Substitutions in a minibinder against a DUF3515 domain protein

The target is a DUF3515 domain-containing protein from Cellulomonadaceae, and the binder is a 71-residue miniprotein. All structures and binding effects described here are predicted by computation, and none is measured.

Target sequence: MPAPRPDRRSRRRPRRWTSAPAGAAASAVIASAGLTGCAPSMHVVPAPDAANPVCASVILALPEALAGLHRISTTSQGTAAWGDPTSSVVLRCGVTPLGPTTDPCVTITDTAGTSVDWVVTSDGSRAGGTWVFVTFGRTPSVELTIPQSLAADQPDAILMEVGQAAAVVHPERACT

Starting design: MITYEGKFHKGGESIEFTLKVDEEKNNEEYYEKVYDEAVEDVKKQNPKLFRRYKPMLLSMIYSFLLEAKKR

Folding the sequences together gives this model.
């Protein structure tokens, strides 16, 4: 009766391969051609504790793709974004840790057994809304901002995809 | 068989999610059954919380199925 999730996807495999034979003995190696692009980076307001060294580890552990969106450059320390400058998922590491809260909290455990608690600080389920999730019990805390148009009906899939990076920060408390 | 786990917490209450997915049964009818059974389990655990936070709870369950389909 409910519309099934709209993305029980047709599989498609654009066949796009060219073998990279190891036998191209440096004669066809594509060397870097130097700097040509200064494409504008997306500006993200850095979090108060963005300079925390643990945030560098979080940023390095982030995936290149998130919810089918590709990572784009950001100009600020401790930040990452996926999509395009006008519509993107944004991550900030080093936001002020949450104190006691009555906001909903979700615990996502991946198949490797890694669990991360996320507090839903903004419910983005309405059209034009924005989801905001902040890790709970981890300092520095990580904030993830997801426009509803990019989250559709599955913001929690995005949480799962960044879970390993968020788990770089050791938890001190869990949601109850 | 792969197990996915999550929890939803609100006001000292919680709902637990466990999906066990047989990777060898890779068809949409099977996934719909797994989804429907998980939704009924969640609904039975706390009907009031389910009604209030339904979009988030359904999203959690569906996200596990998406992850299972990637494998």

The starting design meets the target with its first strand and second helix. On the strand, binder E5, K7 and H9 form backbone hydrogen bonds with target T109, T107 and C105, while binder F8 lies against target P104 and V106. On the helix, binder Y53 touches target P104, and binder M56 reaches target V106, V120, W131 and F133. The rest of the helix runs along the target's surface from D153 to E161.

Substitutions are always in the binder. Each variant is compared with the baseline, the best design so far, which changes only when a variant beats it.

1. K10Y/Y53F comes out level with the baseline in the prediction and is not kept. On the strand, Y10 still touches target P104 but lacks the lysine's hydrogen bond to the backbone of target T102. On the helix, F53 also stays against P104, which suggests that the tyrosine hydroxyl there is dispensable.

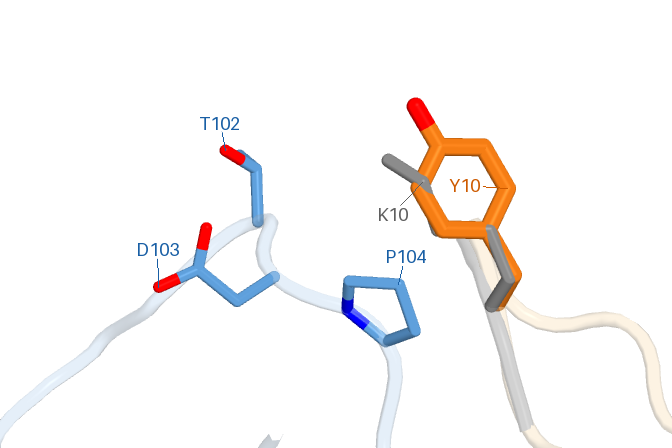
K10Y is shown near target T102, D103 and P104, with the old side chain in gray, the new one in orange and target residues in blue. Throughout, dashed lines are the polar contacts of just the one model drawn; the discussion ignores those that don't recur across predictions.

2. P55K/M56L comes out ahead in the prediction and becomes the baseline. P55 had no steady contact, whereas K55 reaches target S125 and hydrogen bonds to its backbone. L56 keeps target W131 and F133 but lets go of V106 and V120. Replacing a proline may steady the binder's helix, though the two substitutions cannot be credited separately.

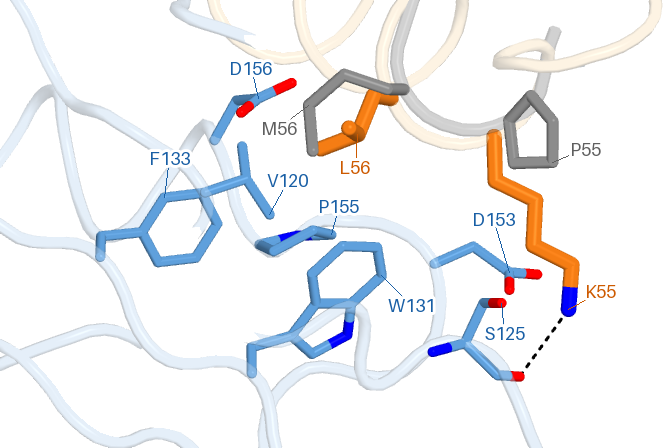
M56L and P55K are shown with target residues including V120, S125, W131 and F133.

3. With F8H, the design falls far behind in the prediction, and no reliable bound arrangement is found. Phenylalanine at this strand position covers target P104 and V106. The smaller, more polar histidine ring is probably a poor match for that nonpolar patch.

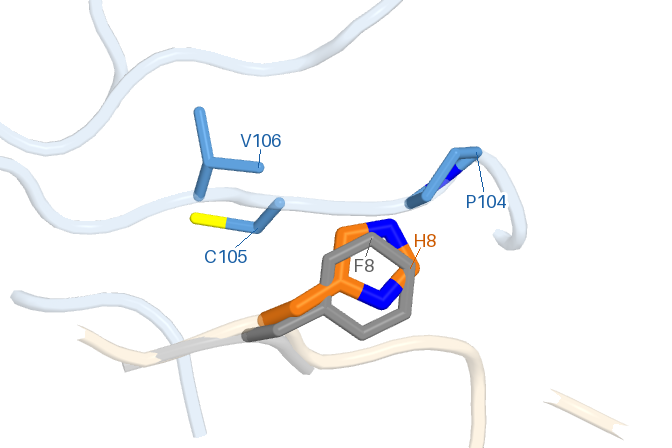
F8H is shown beside target P104, C105 and V106.

4. Y53V comes out far behind in the prediction. Valine still touches target P104, but farther along the helix binder S59 shifts from target P155 and D156 toward D153. Since phenylalanine was tolerated here, the likely need is a broad aromatic ring, which a short, branched side chain cannot supply.

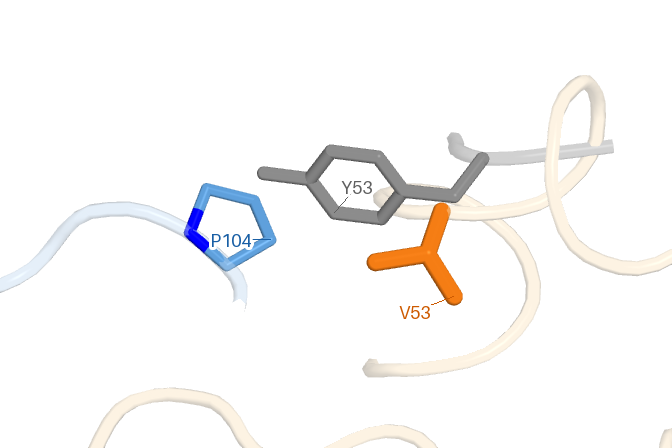
Y53V is shown next to target P104.

5. The prediction puts I2M/K10L/K55N/K69Y far behind. M2 sits more firmly against target T111, and position 69 stays out of contact. L10 touches target D103 and P104 but loses the hydrogen bond to T102, while N55 loses the one to target S125. These losses may contribute, although position 10 gave up the same bond in variant 1 without an overall cost.

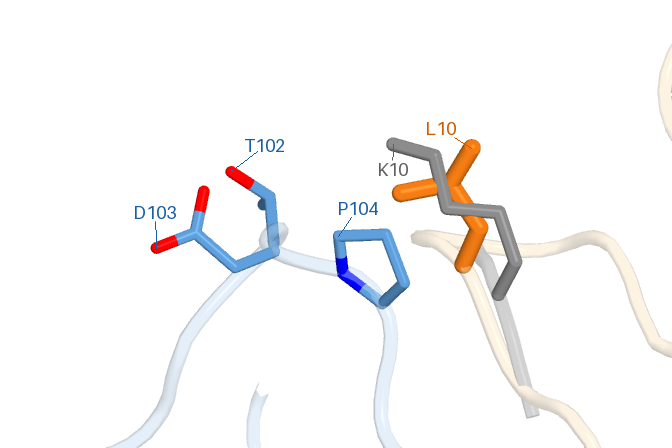
K10L is shown with target T102, D103 and P104.

6. E5D makes no real difference in the prediction and is set aside. The backbone hydrogen bond to target T109 gives way to glancing contact with T107 and T109, and binder R71 picks up target T111. This end of the strand pairing seems to have some slack.

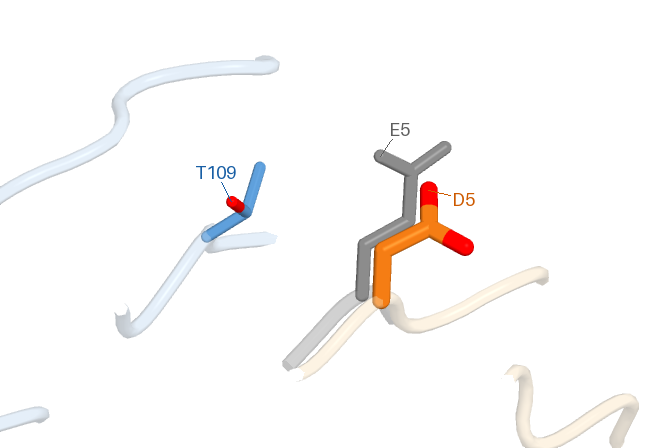
E5D is shown beside target T109.

7. L57I/L65I ties with the baseline in the prediction and is not adopted. Neither helix position contacts the target steadily before or after, and exchanging one nonpolar side chain for its isomer apparently leaves the binding face intact.

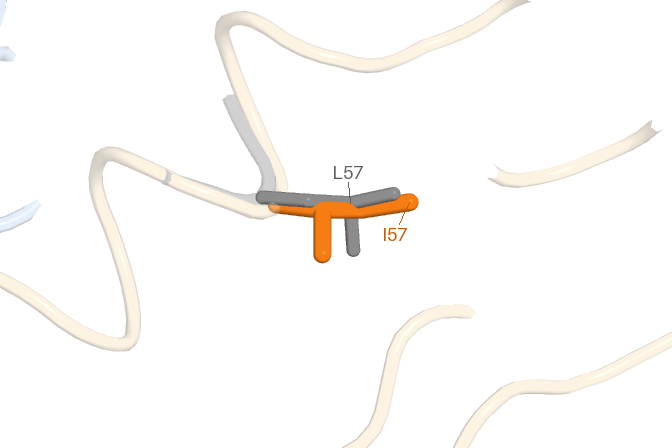
L57I is shown, with no target residue close enough to be drawn.

8. For E5Q/M60R, the prediction comes out far behind and yields no dependable complex. M60 had rested against target V106 and D156, with a backbone hydrogen bond to the latter. Arginine might seem suited to an aspartate, but it also brings a bulky charge next to the valine. It is the likelier cause, given the tolerance of position 5 in variant 6, but it is not tested alone.

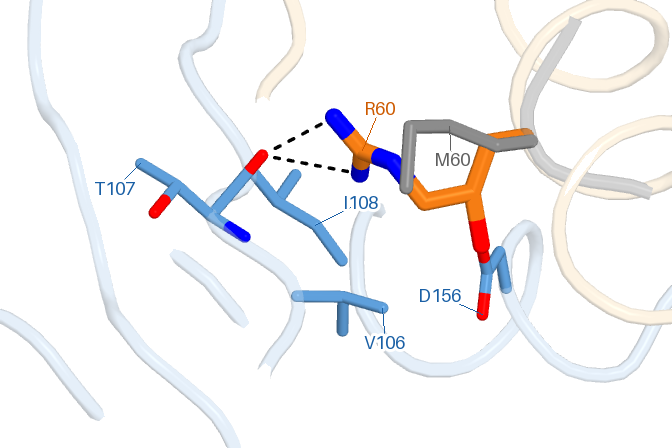
M60R is shown with target V106, T107, I108 and D156.

9. F8Y lands far behind in the prediction. The ring still meets target P104 and V106, but binder H9 loses target C175 and binder S59 loses a hydrogen bond to target D156. Together with F8H, this suggests that the site wants a wholly nonpolar ring and cannot accommodate even an added hydroxyl.

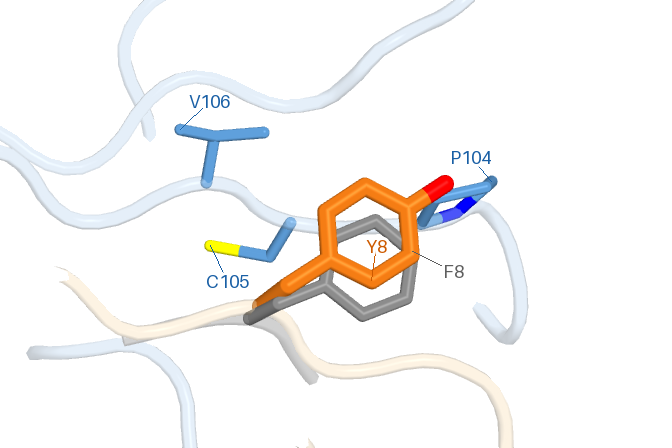
F8Y is shown against target P104, C105 and V106.

10. K7L comes out behind in the prediction. The backbone hydrogen bond to target T107 survives, but the side-chain contact with that threonine disappears. Lysine's long, flexible chain may lie across the neighbouring strand more easily than leucine does.

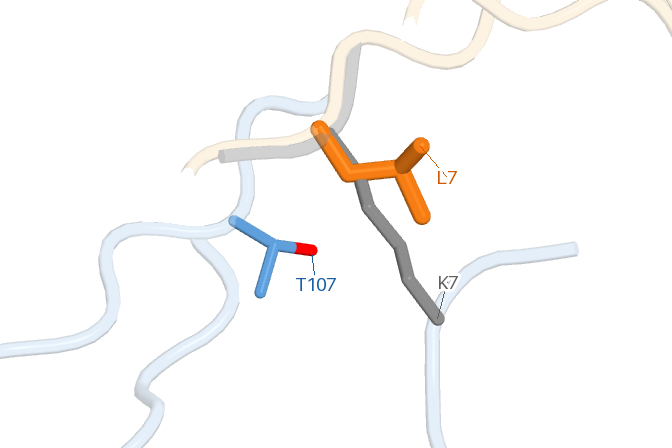
K7L is shown next to target T107.

11. E32K/L56D/Y62P/F64Y ends up far behind in the prediction, with no convincing placement on the target. E32, in the first helix, had no steady contact. D56 puts a charge where leucine met target W131 and F133, and P62 risks kinking the helix beside target Q154. Y64 adds a hydroxyl where phenylalanine met target I108 and M160. Any of these three could be responsible.

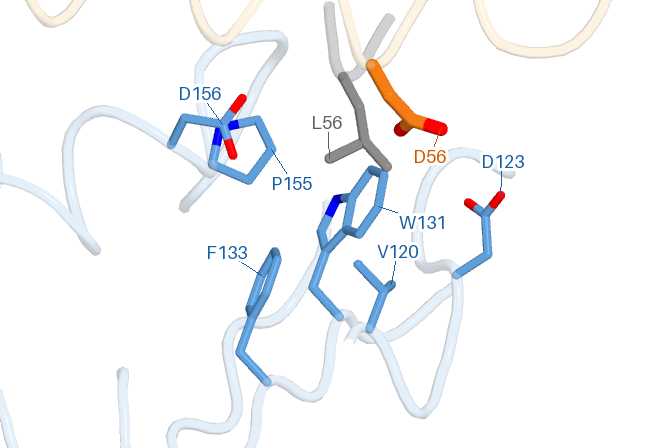
L56D is shown with the variant laid onto the earlier design's pose, near target residues including V120, D123, W131 and F133.

12. E5K leaves the prediction about even, so the baseline stands. The backbone hydrogen bond to target T109 persists despite the charge reversal, as expected of a main-chain contact. Elsewhere, binder K70 gains a salt bridge with target E161 while binder L56 loses target F133.

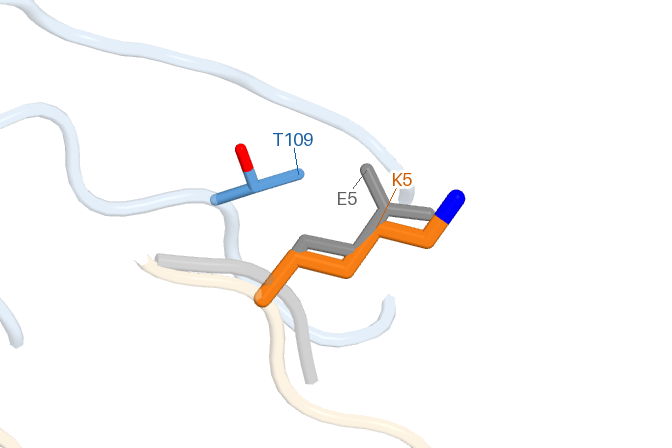
E5K is shown beside target T109.

13. Y62G comes out ahead in the prediction and is carried forward. Glycine gives up most of the tyrosine's contact with target Q154, but binder S63 gains a hydrogen bond to that residue. Binder H9 also regains contact with target C105 and a hydrogen bond to T107. Removing the ring may let the binder settle better, enough to offset glycine's usual cost in a helix.

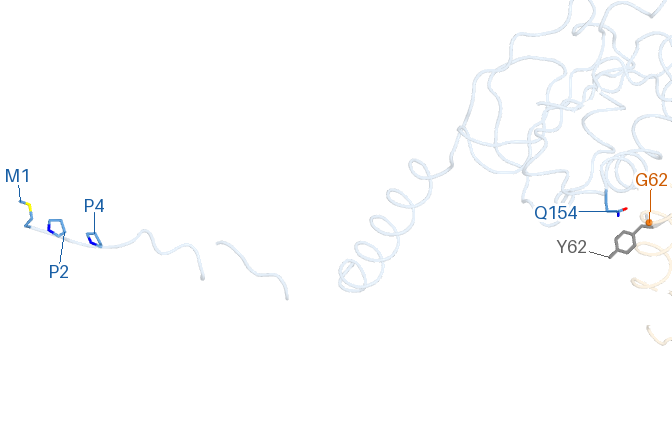
Y62G is shown with target Q154, M1, P2 and P4.

14. With N26K, the prediction is essentially unchanged, and the substitution is dropped. This loop position has no steady target contact as either residue. Binder H9 loses its hydrogen bond to target T107, at no evident cost.

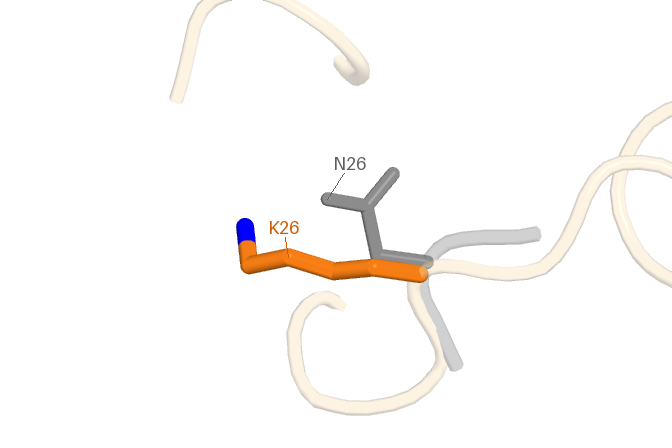
N26K is shown, with no target residue near enough to appear.

15. L56M/M60Q/G62R/L65I comes out behind in the prediction. M56 spreads to target P104, V120 and D123, R62 touches Q154, and I65 stays out of contact. Q60 remains against target V106 and D156 but loses the backbone hydrogen bond, and binder S59 also lets go of D156. A polar amide beside V106 may be unfavorable, though the other substitutions could share the blame.

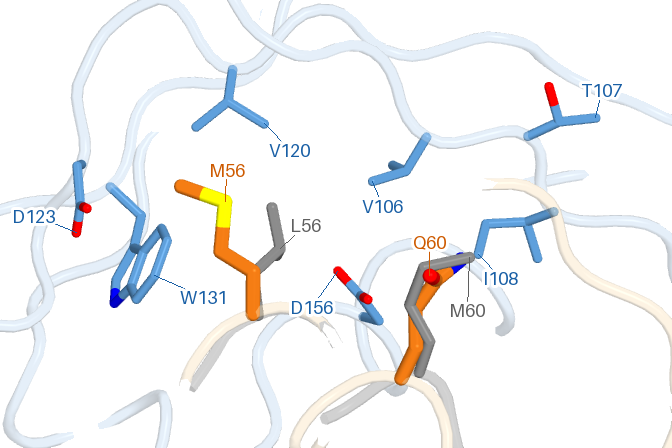
L56M and M60Q are shown with target residues including V106, V120, D123, W131 and D156.

16. The prediction places E5K/S59G/G62K/E67V ahead, making it the baseline. K5 keeps the backbone bond to target T109, and G59 sheds the serine's hydrogen bonds to target D156. K62 forms a salt bridge with target D153 and lies against Q154, while V67 meets target A157 as well as M160. Binder S63 adds hydrogen bonds to the backbone of target Q154 and D156. E5K was neutral alone, so the gain probably comes from the helix, where less bulk, a complementary charge and a nonpolar contact arrive together.

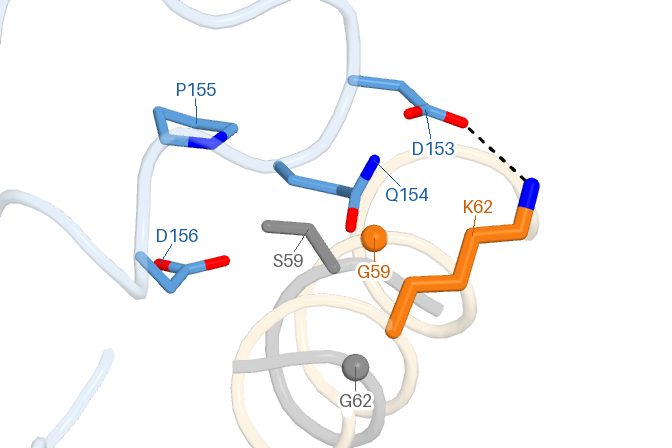
S59G and G62K are shown with target D153, Q154, P155 and D156.

17. K5R/K7M/K62M/L66F comes out far behind in the prediction. R5 loses the strand's bond to target T109, though M7 keeps the one to T107. Uncharged M62 cannot form the salt bridge with target D153, and F66 loses leucine's faint contact with target Q154 and A157. Binder S63 also gives up the hydrogen bonds it had just gained, so the loss may be spread over both strand and helix.

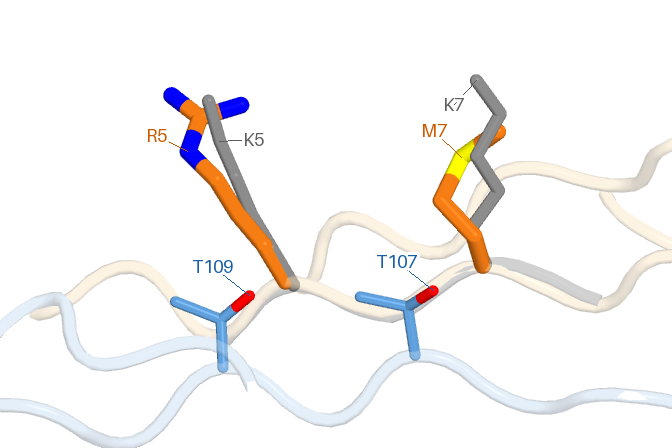
K7M and K5R are shown with target T107 and T109.

The best design overall is variant 16, which differs from the start by E5K/P55K/M56L/S59G/Y62K/E67V. It comes out far ahead of the starting design in the prediction, and its interface is modelled with confidence.

Final design: MITYKGKFHKGGESIEFTLKVDEEKNNEEYYEKVYDEAVEDVKKQNPKLFRRYKKLLLGMIKSFLLVAKKR

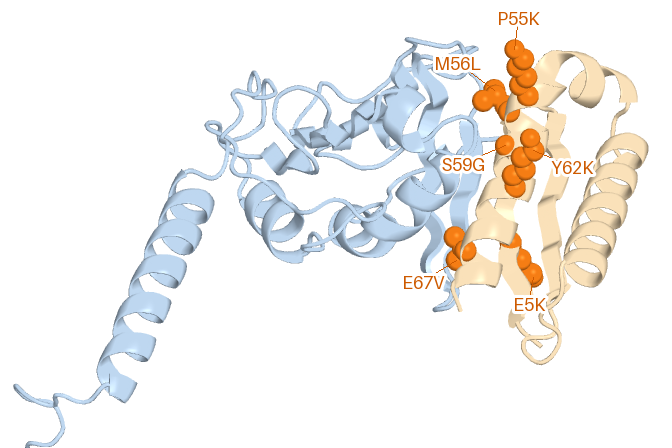
The whole final complex is shown with the target in pale blue, the binder in pale orange and the side chains that differ from the start as orange spheres.

For this target, the predictions favor a binder strand that pairs with target C105 to T109 through the backbone of positions 5, 7 and 9, with H9 also reaching target C175 and T176. Position 5 accepts either charge, while position 7 prefers lysine to leucine. Around target P104, they favor phenylalanine at position 8 and an aromatic ring at 53.

Along the helix, the favored design has nonpolar side chains: L56 at target W131, M60 at V106, F64 at I108 and M160, and V67 at A157 and M160. Near target D153 to A157, it has glycine at 59, a hydrogen-bonding serine at 63 and lysine at 62, where glycine also does better than tyrosine. Several of these choices rest on combined substitutions. The predictions argue most directly against a polar ring at 8 and valine at 53, and more tentatively against charged or polar side chains at 56 and 60 and proline within the binding helix.